Mutating a nanobody against a TerB family protein

The starting design is a nanobody that rests its three CDR loops and part of its framework on helices and loops of the target, a TerB family tellurite resistance protein from Flavobacteriales.

Target: MEEKELTIRDVIYRDMDAMIMAKLKNDGKISIDDLIDIASYLAAGLFRKRWQQKGELTDGEVNVVLGNIGDFCHEHFGENFTQNDYDKIVKISKLLLQKPTFDDDSQSFFEDILKK

Starting nanobody: EVQLQASGGGLVQAGGSLRLSCAASGRISSSSYMAWFRQAPGKEREFVTAISWKDGSTSYTDSVKGRFTISRDNAKNTVYLEMNSLKPEDTAVYYCATIHGWAFLSGNYDDYNNYWGQGTQVTVSS

CDR1 and CDR2 gather around target D17 and M21, the framework meets the target loop at N26 to G28, and CDR3 forms backbone hydrogen bonds with target I30 and H76. Numbering is sequential along each chain, and mutations are always in the binder. All structures and binding effects here come from computation, and none has been measured.

1. Q: Binder F104 lies against target L24 and shares a backbone hydrogen bond with target I30. What does F104L do? A: Predicted affinity is much lower than for the starting design, and no reliable binding pose emerges. Leucine may fill this spot less well than the flat ring does.

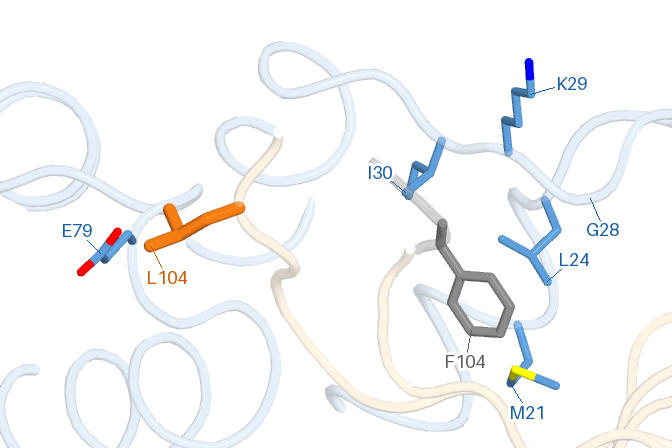
F104L overlaid on the earlier pose near target L24 and I30, with the old side chain gray, the new one orange and target residues blue. These views use one predicted model apiece and draw its polar contacts as dashes; only those that persist from model to model count as bonds in the text.

2. Q: Binder Y33 hydrogen-bonds to target D17 and touches M21 and H76, while binder Y109 bonds to the target G28 backbone. How does Y33F/F104K/Y109D, which also replaces the ring beside target L24, fare? A: Computed binding goes down, and the placement is uncertain. Lost hydroxyl groups or added charges could each be responsible.

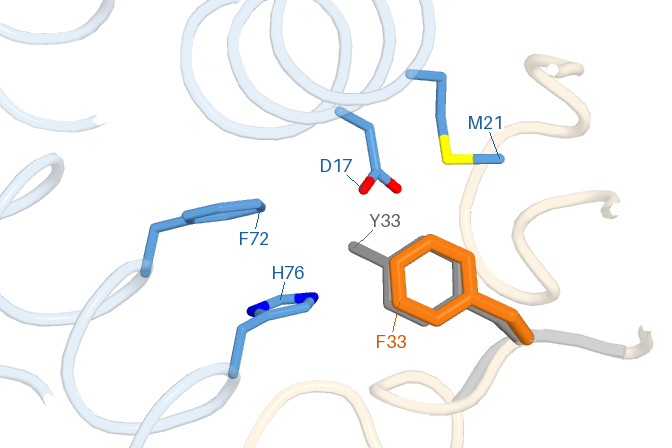
Y33F overlaid on the earlier pose near target D17, M21 and H76.

3. Q: Binder S57 in CDR2 touches target A18 and M21. What follows from S57F? A: Computed binding goes up sharply, making this the running best. F57 keeps those contacts and adds target R14 and D17, although binder Y33 stops packing against D17. The ring probably helps by covering more of the helix.

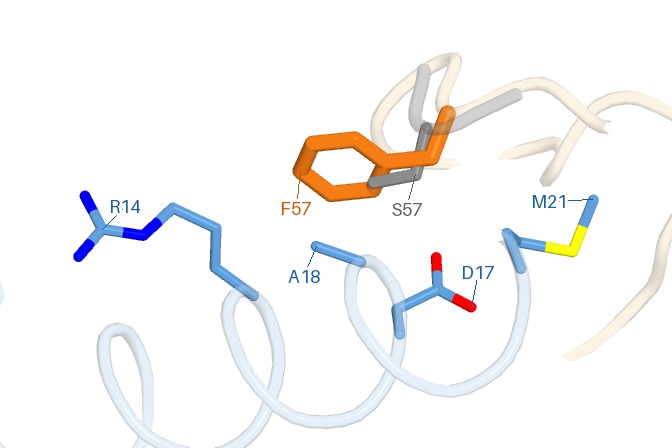
S57F beside target R14, D17, A18 and M21.

4. Q: Binder Y33 bonds to target D17, binder F104 meets target L24 and I30, and binder S106 only grazes target N80. What about Y33L/F104L/S106N? A: The design is predicted to be very damaging relative to the running best. No dependable pose shows why, though leucine cannot make tyrosine's side-chain hydrogen bond.

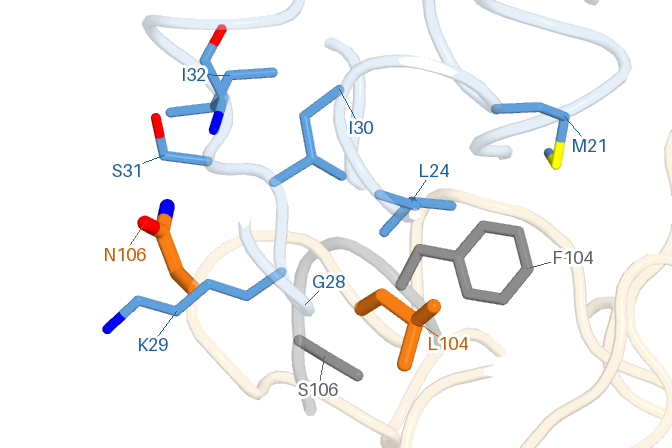
F104L and S106N near target L24, K29, I30 and I32.

5. Q: S52Q/F57L/F104L replaces a serine bonded to target D17, the ring spanning target R14 to M21, and the ring beside target L24. What is the result? A: Predicted affinity is far lower. With the pose unresolved, the loss cannot be assigned to any one mutation.

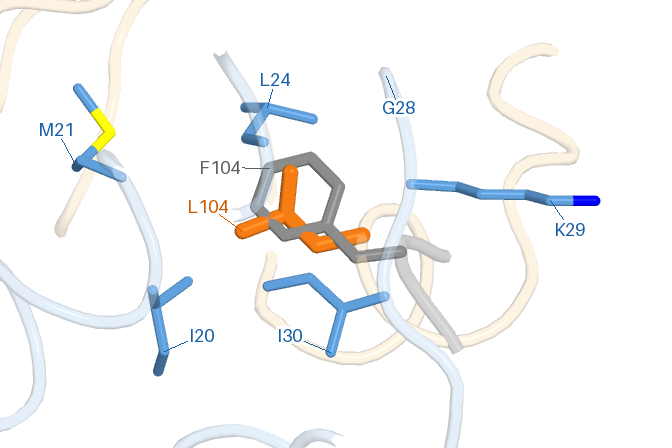
F104L near target I20, M21, L24 and I30.

6. Q: Binder W102 in CDR3 rests on target F77 and N80, and its backbone bonds to target H76. How does W102F compare? A: The predicted effect is strongly negative, with no convincing pose. The smaller ring may support the loop less well in this background.

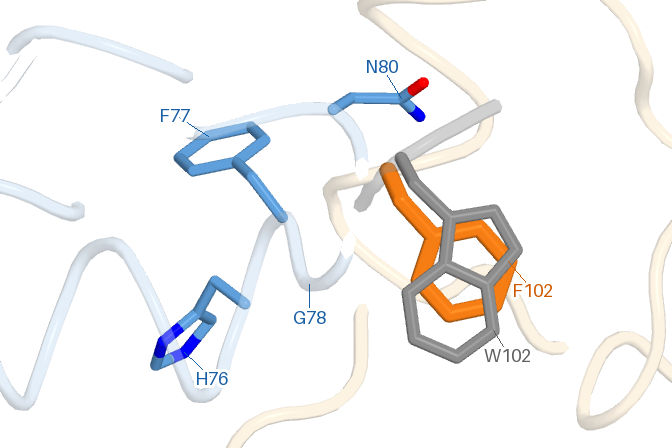
W102F beside target H76, F77 and N80.

7. Q: Binder F104 still contacts target L24 and I30. What does F104L do with S57F present? A: Computed binding goes down steeply and the pose is uncertain. The extra CDR2 packing apparently cannot compensate.

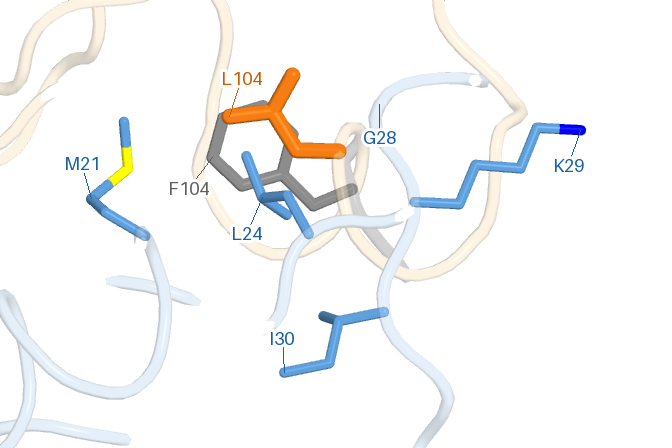
F104L overlaid on the earlier pose near target M21, L24 and I30.

8. Q: Binder F57 covers the target helix from R14 to M21, and binder S59 bonds to the target M21 backbone while touching L24. What happens with F57Q/S59N? A: The pair is computed to be highly unfavorable, leaving no clear placement. Losing the ring, disturbing the serine's bond, or both could explain it.

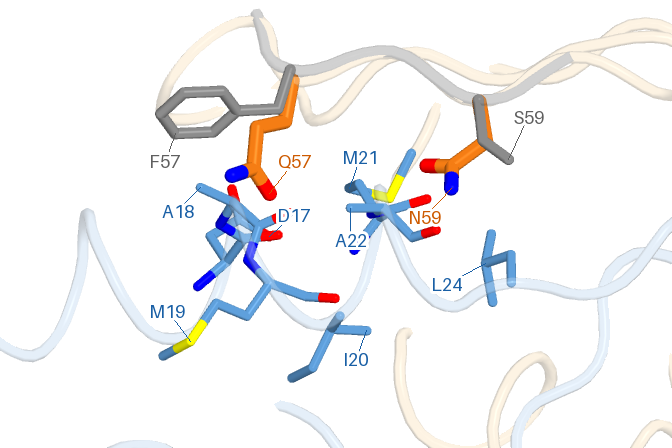
F57Q/S59N overlaid on the earlier pose near target A18, M21 and L24.

9. Q: Binder Y33 in CDR1 bonds to target D17 and lies against M21 and H76. What does Y33H do? A: Predicted affinity is much lower, and no pose is trustworthy. Histidine can form hydrogen bonds, but its shorter reach may be inadequate with these neighboring binder residues.

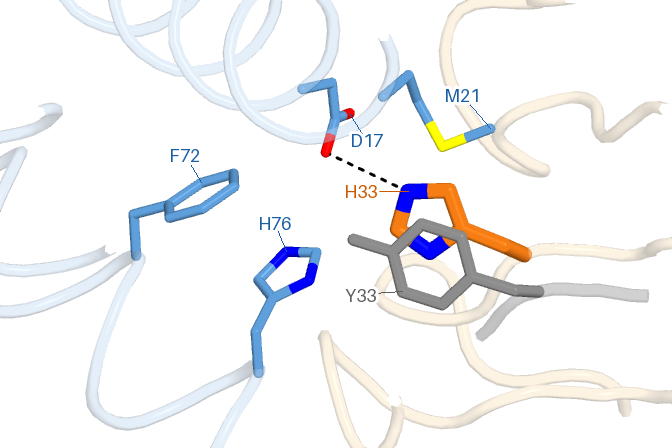
Y33H beside target D17, M21, F72 and H76.

10. Q: Binder S59 sits against target M21 and L24, bonding to the M21 backbone. How does S59L fare? A: It is predicted to be severely damaging, with no settled pose. Leucine lacks the hydroxyl and is probably too bulky so close to the helix.

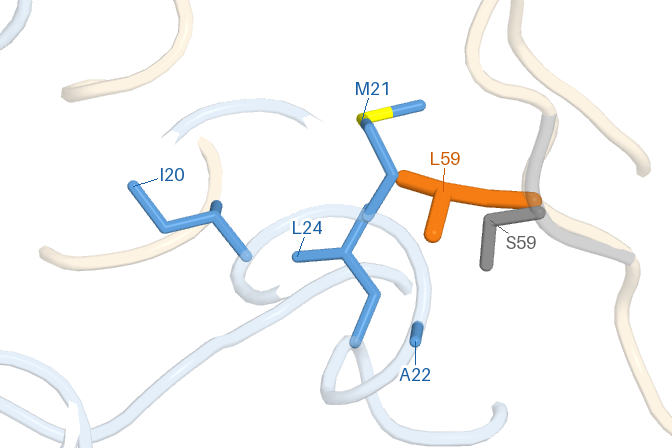
S59L overlaid on the earlier pose near target M21, A22 and L24.

11. Q: Binder F57 covers target R14 to M21, binder L105 touches target I30, I32, F77 and N80, and binder N113 has no consistent partner. What comes of F57S/L105G/N113H? A: Computed binding goes far down. The pose is undetermined, but stripping hydrophobic side chains from separate patches is a plausible cause.

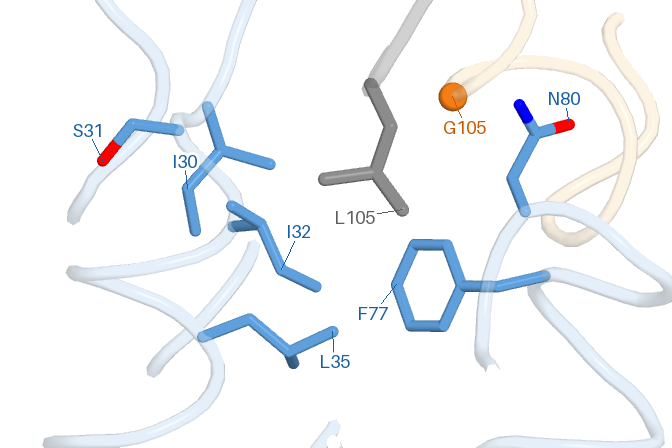
L105G overlaid on the earlier pose near target I30, I32, F77 and N80.

12. Q: D55W/F57S/W102F replaces an aspartate near the similarly charged target D17, the ring over target R14 to M21, and the tryptophan on target F77 and N80. What is the effect? A: Predicted affinity is higher, and this becomes the running best, with serine restored at 57. Binder W55 spreads over target D10, Y13, R14 and D17. Target D17 also gains a hydrogen bond from binder S57 and packing from binder Y33, while binder F102 holds target H76 and F77. Relieving charge repulsion and covering the helix from position 55 may offset W102F, which was unfavorable alone, but no design isolates D55W.

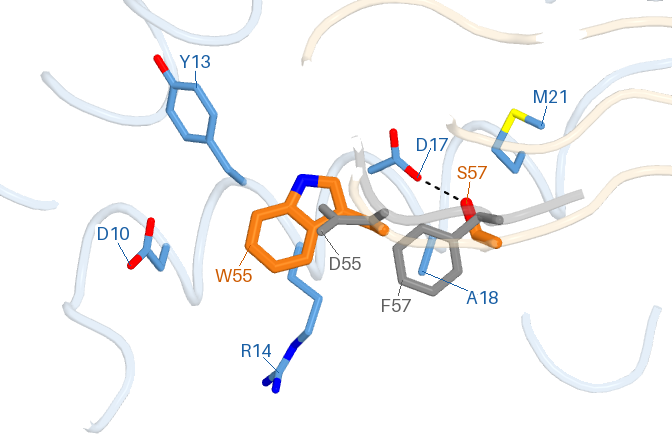
D55W and F57S beside target D10, Y13, R14, D17 and M21.

13. Q: Binder H100 just brushes target E75 and H76. What does H100Y change? A: It is predicted to be tolerated, with binding about the same, and is not carried forward. Y100 only skims target E75, and binder S31 loses its contact with target H76. The larger ring seems to find little to grip.

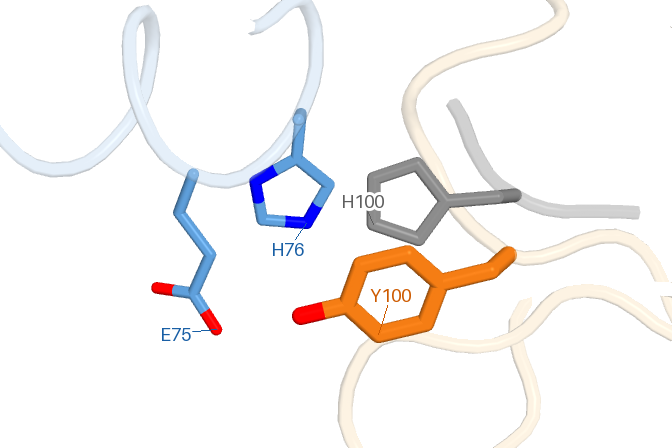
H100Y beside target E75 and H76.

14. Q: Binder L105 now contacts target I30, S31, I32, F77 and N80. What about L105R? A: The predicted effect is negative. Arginine retains only target F77 and N80, and binder S31 comes away from target H76. A charged side chain probably suits the target's isoleucines poorly.

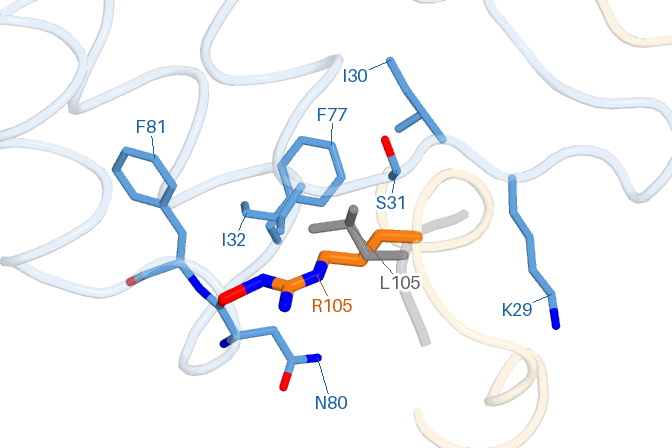
L105R beside target I30, I32, F77 and N80.

15. Q: Binder Y33 bonds to target D17 and touches M21 and H76, while binder F104 meets target M21, L24 and the I30 backbone. How does Y33H/F104L fare? A: Computed binding goes up, giving a new running best, although each mutation alone was strongly unfavorable in earlier backgrounds. H33 keeps the bond to target D17 and the contact with M21. L104 moves onto target I30, I32, F77 and N80, relieving binder L105 at I32 and F77, and binder F102 gains target D17 and I20. CDR3 appears to shift, perhaps because smaller residues at 33 and 104 make room for F102.

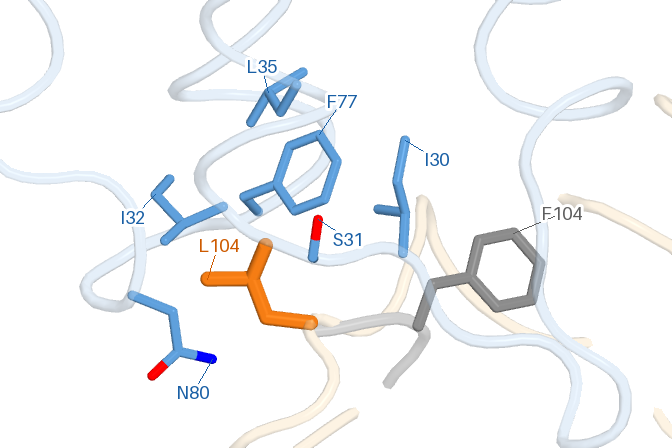
F104L near target I30, I32, F77 and N80, with the earlier binder overlaid on the variant's pose.

16. Q: Binder F102 sits among target D17, I20, M21, F72, H76 and F77. What does F102L do? A: Predicted affinity is much lower. L102 keeps only target F77 and the backbone bond to H76. Binder L105 returns to target F77 and N80, while binder H100 and A103 lose their bonds to target E75 and I30, respectively. The ring likely anchors the shifted loop.

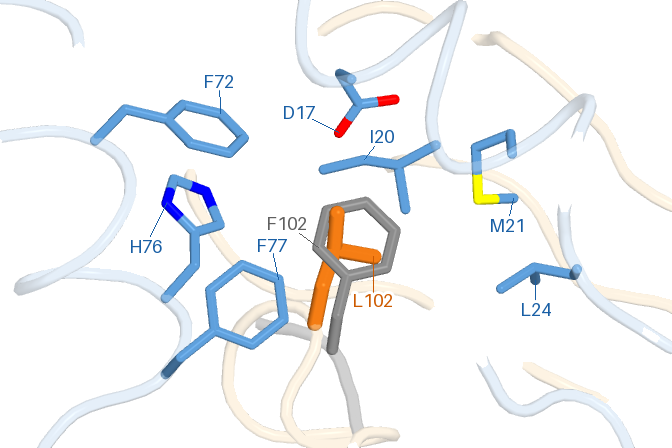
F102L beside target I20, M21, F72, H76 and F77.

The best overall is design 15, which carries Y33H/D55W/W102F/F104L and has a far higher predicted affinity than the start, with a confidently modelled interface.

Final nanobody: EVQLQASGGGLVQAGGSLRLSCAASGRISSSSHMAWFRQAPGKEREFVTAISWKWGSTSYTDSVKGRFTISRDNAKNTVYLEMNSLKPEDTAVYYCATIHGFALLSGNYDDYNNYWGQGTQVTVSS

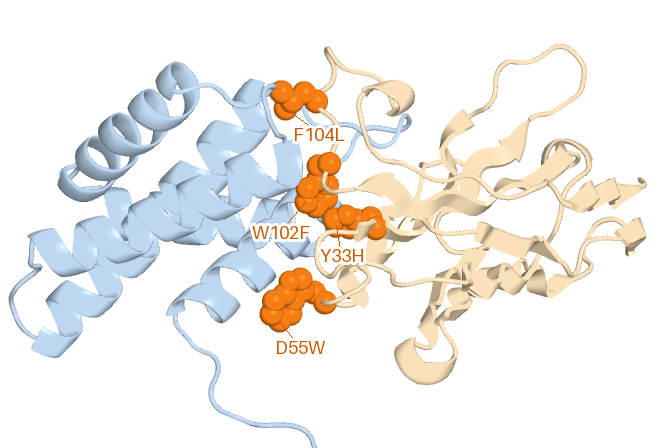
The final complex, with the target pale blue, the binder pale orange and the Y33H/D55W/W102F/F104L side chains as orange spheres.

Along the target helix from D10 to M21, the predictions favor an aromatic side chain at binder position 55 or 57, together with hydrogen-bond donors around target D17, supplied in the final design by binder H33, S52 and S57. They also favor a small polar serine at 59. Binder F47, T61 and D62 hold the target loop at N26 to G28, though no design tests them.

In CDR3, the predictions favor phenylalanine at 102 among target I20, M21, F72 and F77, leucines at 104 and 105 around target I30, and backbone bonds to target I30 and H76. They argue against leucine at 59 or 102, arginine at 105 and, less certainly, a negative charge near target D17. Y33H, W102F and F104L are best treated as a set: each is computed to be unfavorable alone, yet all belong, alongside D55W, to the best design.